# Mutating a minibinder against a YqcC-like protein

The target is a YqcC-like domain-containing protein from Chromatiales.

Target sequence: MENVRPSTDQMLRQLEHIAHEMQQAGLWSDERPSEEALASPNPFCFDTLAFEEWLQWKFLPQMRELLEQFGTPPENCSMAPLAEHQFLELEEDTDRLLAEITEFDNLAWHFFNAR

Starting 76-residue binder: SPEDELQKFYERAAKALRDAIAAGKSPEELIDLFLEVMKQLAEVAEKYGVDPEDVKQVRRKLIAIVAYPLVGGLAN

Nothing here was measured: all structures and effects on binding are computer predictions.

## F34→Y + A75→F

Problem: Binder F34, in helix 2, contacts target L82 and H85; loop residue A75 hugs target F44 through a backbone hydrogen bond. Is predicted binding stronger or weaker with F34→Y + A75→F?

Solution: Much weaker, with no reliable pose. Either enlarged side chain could crowd the interface. The starting design remains the parent, the best design so far.

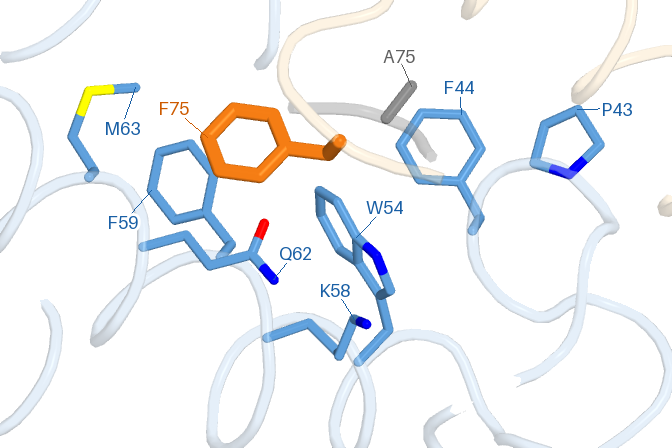
A75→F near target F44 and W54, with the old side chain gray, the new one orange and target residues blue. Each close-up shows one of several predicted models, with close polar atoms joined by dashes; only those that persist from model to model count as bonds in the text.

## R60→Q + L70→R

Problem: In binder helix 3, R60 forms a salt bridge with target E89, while L70 touches target S78 and L82. Does R60→Q + L70→R gain binding?

Solution: No, a large loss is predicted, and the placement is uncertain. Losing the charge pair or putting arginine into a greasy contact could be responsible.

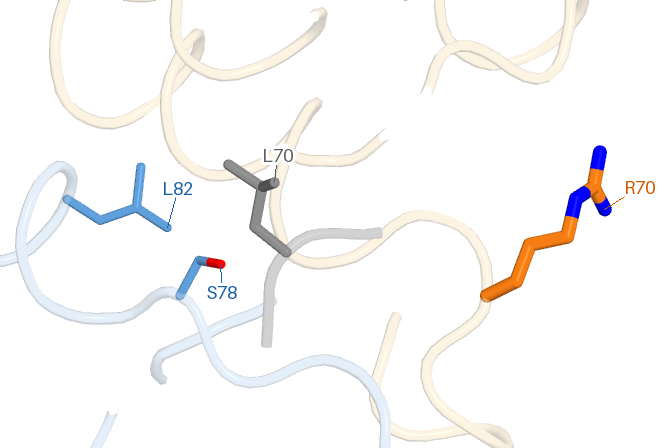
L70→R, overlaid on the parent's pose, with target S78 and L82.

## M38→Q + R60→H + V66→Y

Problem: Binder M38 rests on target H85, R60 pairs with target E89, and V66 grazes target L82. What happens with M38→Q + R60→H + V66→Y?

Solution: Predicted binding drops sharply, leaving no dependable pose. Mostly uncharged histidine probably replaces arginine poorly, but the three effects cannot be separated.

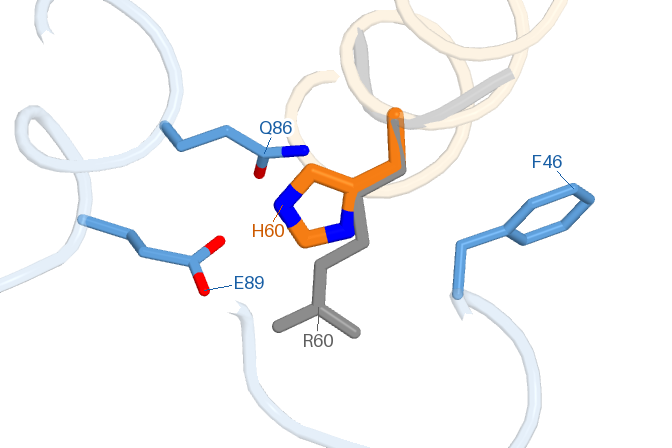
R60→H, overlaid on the parent's pose, with target F46 and E89.

## P27→R + L35→Y

Problem: In binder helix 2, P27 and L35 only brush target N76 and H85, respectively. Is P27→R + L35→Y an improvement?

Solution: Yes, a predicted improvement, and it becomes the parent. R27 hydrogen-bonds to the backbone of target E75, and Y35 lies against target P81 and H85. Both longer side chains seem to bridge gaps, though either might supply the gain.

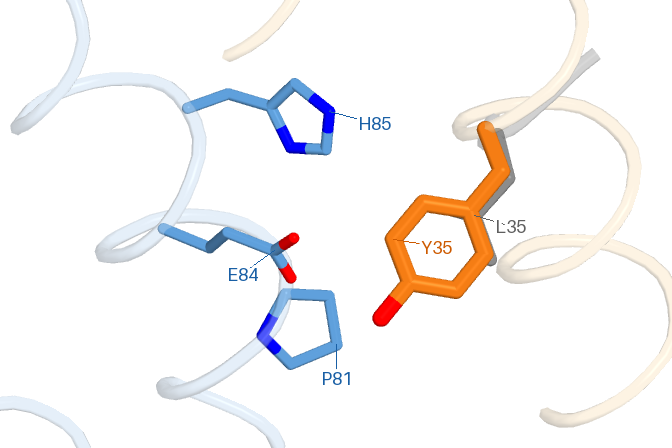
L35→Y with target P81, E84 and H85.

## K56→H + L70→F

Problem: In binder helix 3, K56 leans on target E89, and L70 on target S78 and L82. How does K56→H + L70→F affect the favourability of binding?

Solution: It falls steeply in the prediction, with no settled pose. A positive charge near glutamate is largely lost, and phenylalanine, like arginine earlier, may be too large at 70.

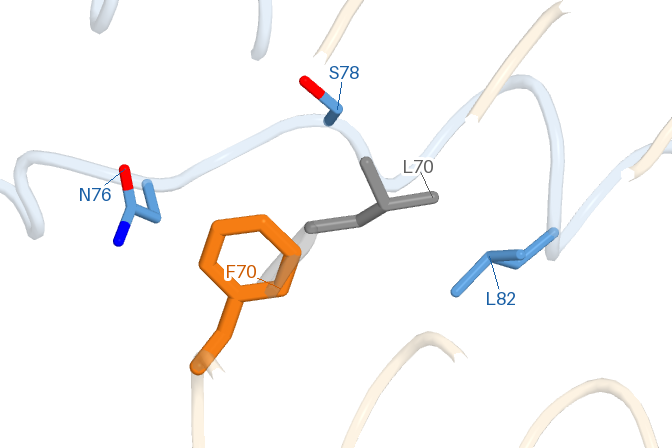
L70→F, overlaid on the parent's pose, with target S78 and L82.

## Q40→E

Problem: Binder Q40, in helix 2, has no lasting target contact. Should we expect Q40→E to help?

Solution: No, expect no meaningful change. E40 also stays clear of the target, which probably explains the indifference. The parent keeps Q40.

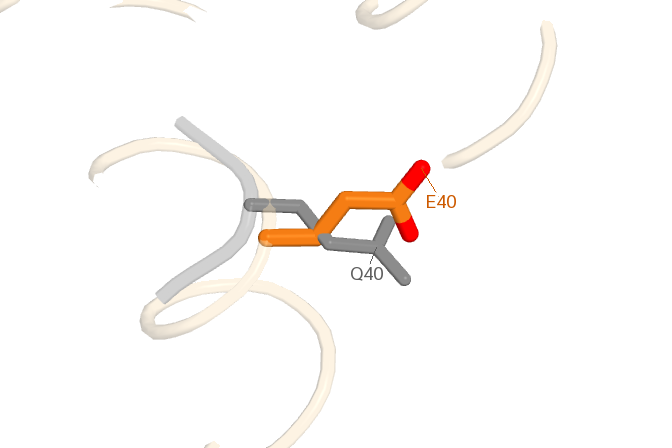
Q40→E, with no target residue close enough to draw.

## V71→Y

Problem: Binder V71, in helix 3, sits against target M79. Does V71→Y make predicted binding stronger or weaker?

Solution: Far weaker, and the mutant cannot be placed reliably. This nonpolar spot probably suits compact valine better than a large ring with a polar group.

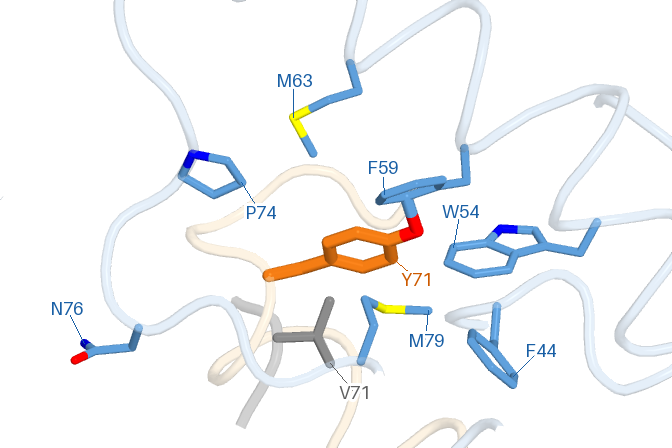
V71→Y with target F44, F59 and M79.

## M38→G + A75→K

Problem: Binder M38 contacts target H85, and A75 nestles against target F44. Is M38→G + A75→K a gain-of-binding mutant?

Solution: No, it is predicted to lose heavily, with no trustworthy pose. Glycine removes packing and can loosen a helix, while lysine, like phenylalanine, may overfill position 75.

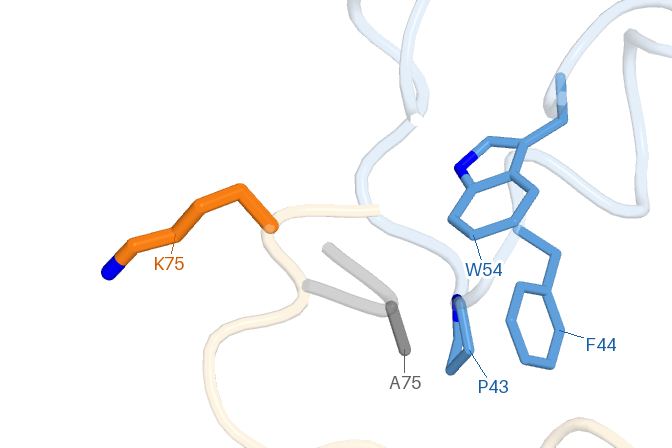
A75→K, overlaid on the parent's pose, with target P43, F44 and W54.

## R27→M + V71→H

Problem: Binder R27 bonds to the backbone of target E75, and V71 touches target M79. Suppose we introduce R27→M + V71→H: what happens?

Solution: Modelled binding decreases greatly, and no clear pose emerges. Methionine cannot donate arginine's side-chain hydrogen bond, and 71 again receives a polar ring; either could matter.

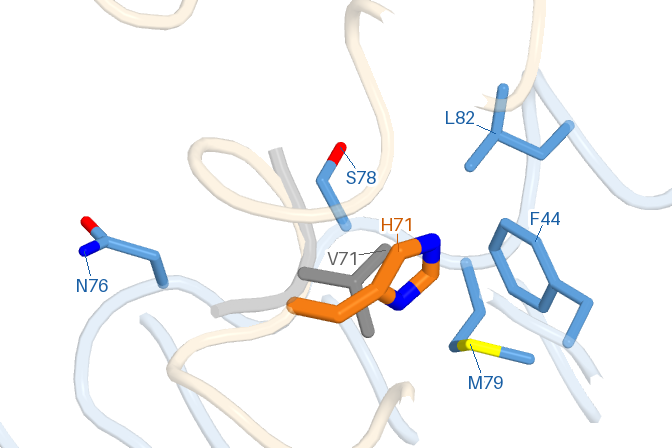
V71→H with target F44, M79 and L82.

## I31→T + F34→V + N76→D

Problem: Binder I31 meets target P81, F34 covers target P81, L82 and H85, and the binder's terminal N76 makes a backbone hydrogen bond to target K58. Does I31→T + F34→V + N76→D beat the parent?

Solution: No, it is a big predicted step backward, with an unresolved pose. Two smaller side chains plausibly weaken helix 2's packing, though D76 may contribute.

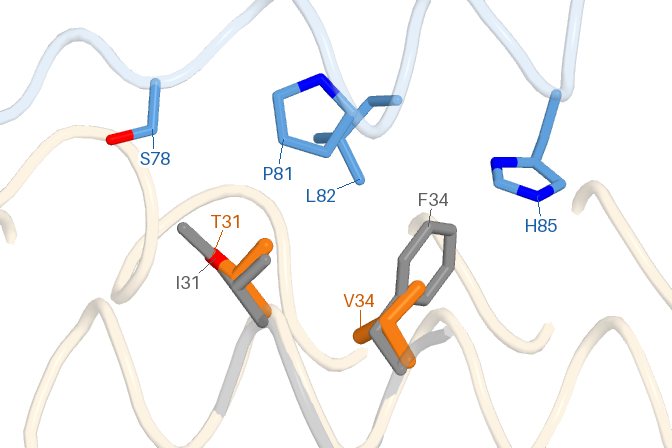
F34→V and I31→T, overlaid on the parent's pose, with target P81, L82 and H85.

## F34→E

Problem: The ring of binder F34 spans target P81, L82 and H85. How does F34→E alone affect the favourability of binding?

Solution: The computed favourability plunges, and no convincing pose remains. This patch appears to need phenylalanine's broad nonpolar face, which charged glutamate lacks, as tyrosine and valine may imperfectly match it too.

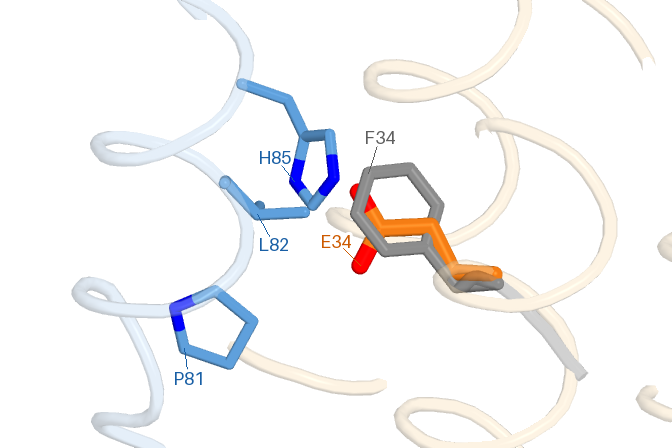
F34→E, overlaid on the parent's pose, with target P81, L82 and H85.

## I63→F

Problem: Binder I63, in helix 3, fits among target F44, L82 and Q86. Should I63→F improve the binder?

Solution: No, expect a severe decline, without a reliable placement. Both residues are hydrophobic, so the site probably depends on isoleucine's particular shape.

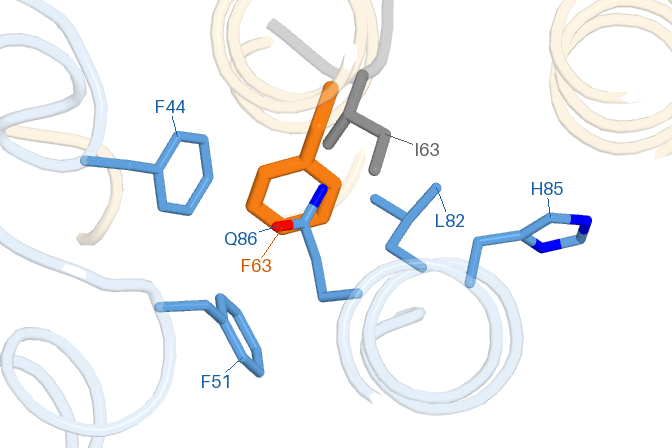
I63→F with target F44, L82 and Q86.

## R60→S + I63→L + A64→Q

Problem: Binder R60 pairs with target E89, I63 contacts target F44, L82 and Q86, and A64 touches target P43 and F46. Is R60→S + I63→L + A64→Q predicted to bind more strongly or weakly?

Solution: Much more weakly, and in a different pose. S60 has no stable contact, L63 moves to target F70 and T72, and Q64 hydrogen-bonds to the backbone of target P73 and E75. These contacts apparently cannot replace the original fit.

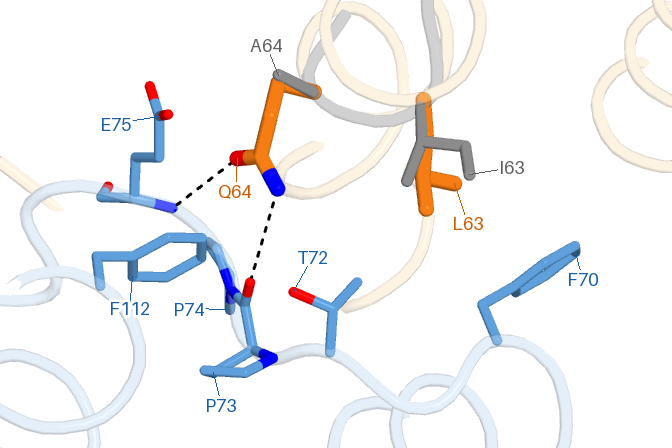
A64→Q and I63→L, with the old binder overlaid on the new pose, near target F70, T72, P73 and E75.

## I31→N + F34→M + L74→Y

Problem: Binder I31 and F34 share target P81, while loop residue L74 touches target F59, M63 and P74. Does I31→N + F34→M + L74→Y gain binding?

Solution: No, the predicted loss is large and the pose indeterminate. Added polarity at 31, the missing ring at 34 and extra bulk at 74 are all possible causes.

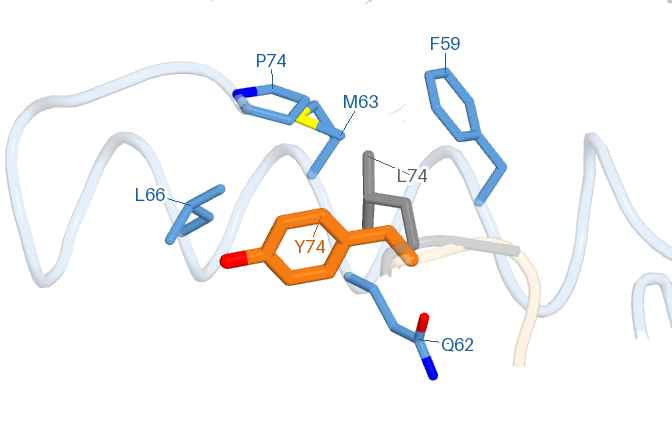
L74→Y with target F59, M63 and P74.

## R12→E + A22→E + Y68→R

Problem: Binder R12 and A22, in helix 1, and Y68, in helix 3, make no consistent target contacts. What happens with R12→E + A22→E + Y68→R?

Solution: Predicted binding increases, making this the parent. The new residues also stay off the target, but binder V66, G73 and L74 gain contacts with target L82, E75 and L66, respectively. The effect may be indirect; the contacts do not reveal which mutation causes it.

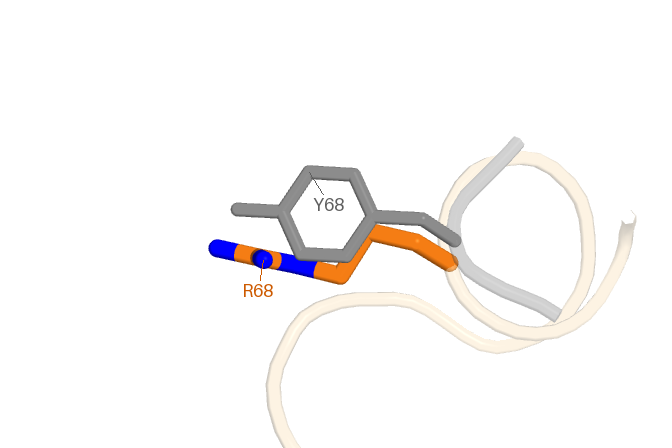
Y68→R, with no target residue close enough to draw.

## G73→P

Problem: Binder loop residue G73 makes a backbone hydrogen bond to target E75. Is G73→P an improvement?

Solution: Yes, the model favors it, and it is carried forward. The hydrogen bond gives way to packing against target P74 and E75. Proline may also stiffen the loop in a suitable shape.

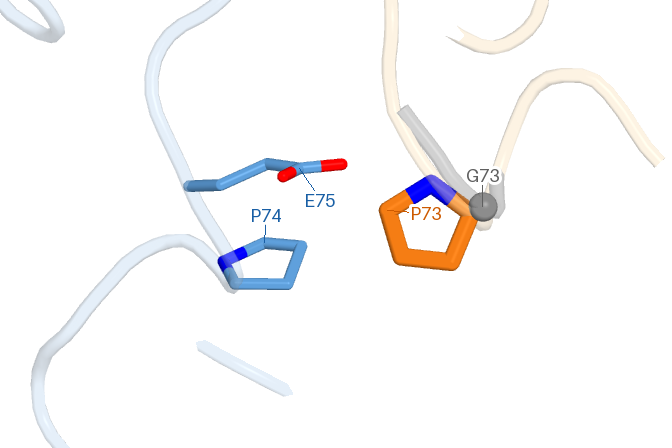
G73→P with target P74 and E75.

## A67→G

Problem: Binder A67, in helix 3, presses on target P43 and F44. How does A67→G affect the favourability of binding?

Solution: It goes up in the prediction, and the mutant becomes the parent. G67 only skims target F44 and L82, so contacts do not explain the gain. Removing the methyl group might relieve crowding.

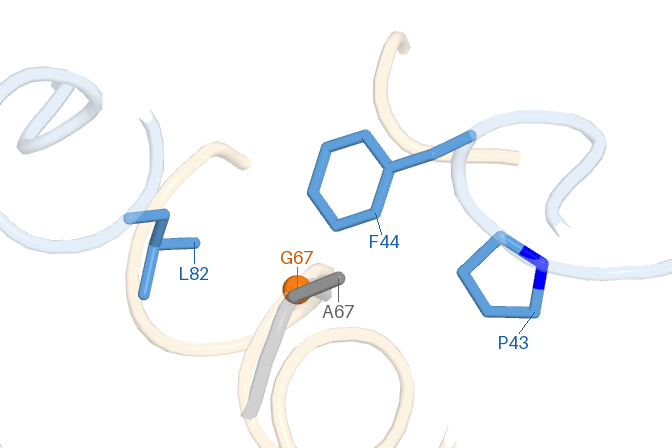
A67→G with target P43, F44 and L82.

## L74→F

Problem: Binder L74 lies among target F59, Q62, M63 and L66. Should we expect L74→F to help?

Solution: No, expect a decline. F74 trades target F59 for target P74, while binder P73 loses its hold on target P74 and E75. The larger ring probably displaces the loop, so L74 stays.

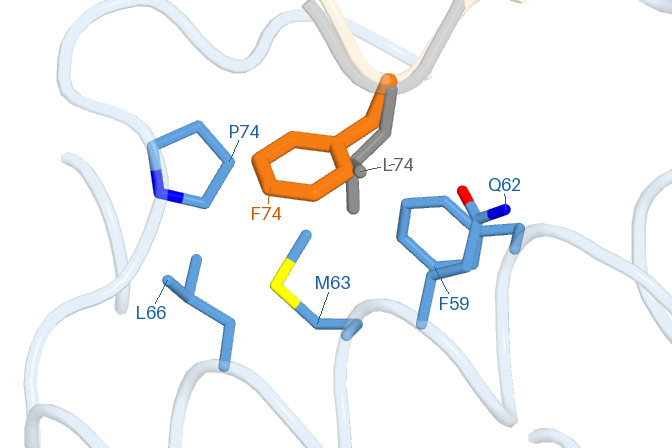
L74→F with target F59, M63, L66 and P74.

## G72→V

Problem: Binder loop residue G72 lightly touches target E75. Is predicted binding stronger or weaker with G72→V?

Solution: Far weaker, with no credible pose. Just after helix 3, the chain may need a turn that glycine allows and branched valine resists.

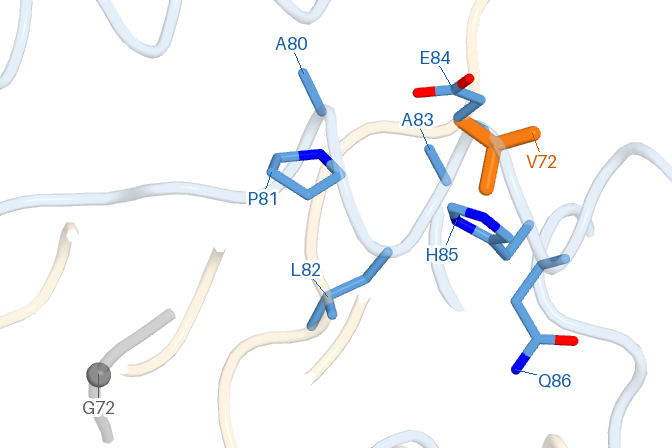
G72→V, overlaid on the parent's pose, with target P81, L82 and H85.

## The final design and the target's preferences

The best design carries R12→E + A22→E + P27→R + L35→Y + A67→G + Y68→R + G73→P. It is predicted to bind far better than the start, with a confidently modelled interface.

Final sequence: SPEDELQKFYEEAAKALRDAIEAGKSREELIDLFYEVMKQLAEVAEKYGVDPEDVKQVRRKLIAIVGRPLVGPLAN

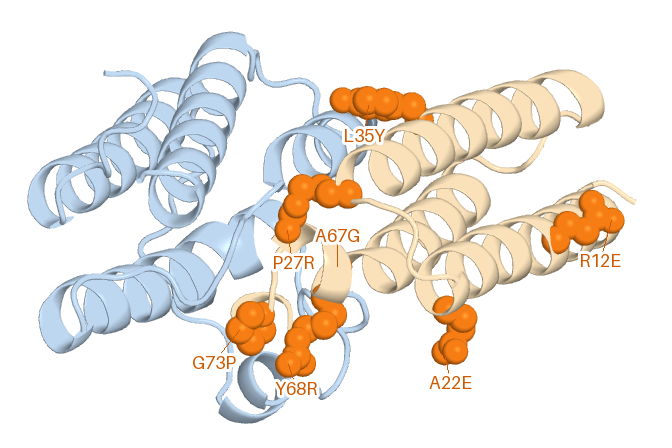
The final complex, with the target pale blue, the binder pale orange and side chains that differ from the start as orange spheres.

The predictions favor closely fitted hydrophobic side chains: binder F34 over target P81, L82 and H85, I63 between target F44 and L82, V71 on target F44 and M79, and L74 against target F59, M63 and L66. They also favor glycine at binder 67 and 72, and proline at 73.

Evidence from combined mutations is less certain. It supports binder I31, Y35 and M38 along target P81 and H85, L70 beside target S78, and small A64 and A75 against the target's P43–F46 loop. It also supports positive K56 and R60 near target E89, and R27, which ends up hydrogen-bonded to target S78.

The predictions argue against charge at binder 34 and against rings at 63, 71 or 74. At these positions, fit appears to matter more than added bulk.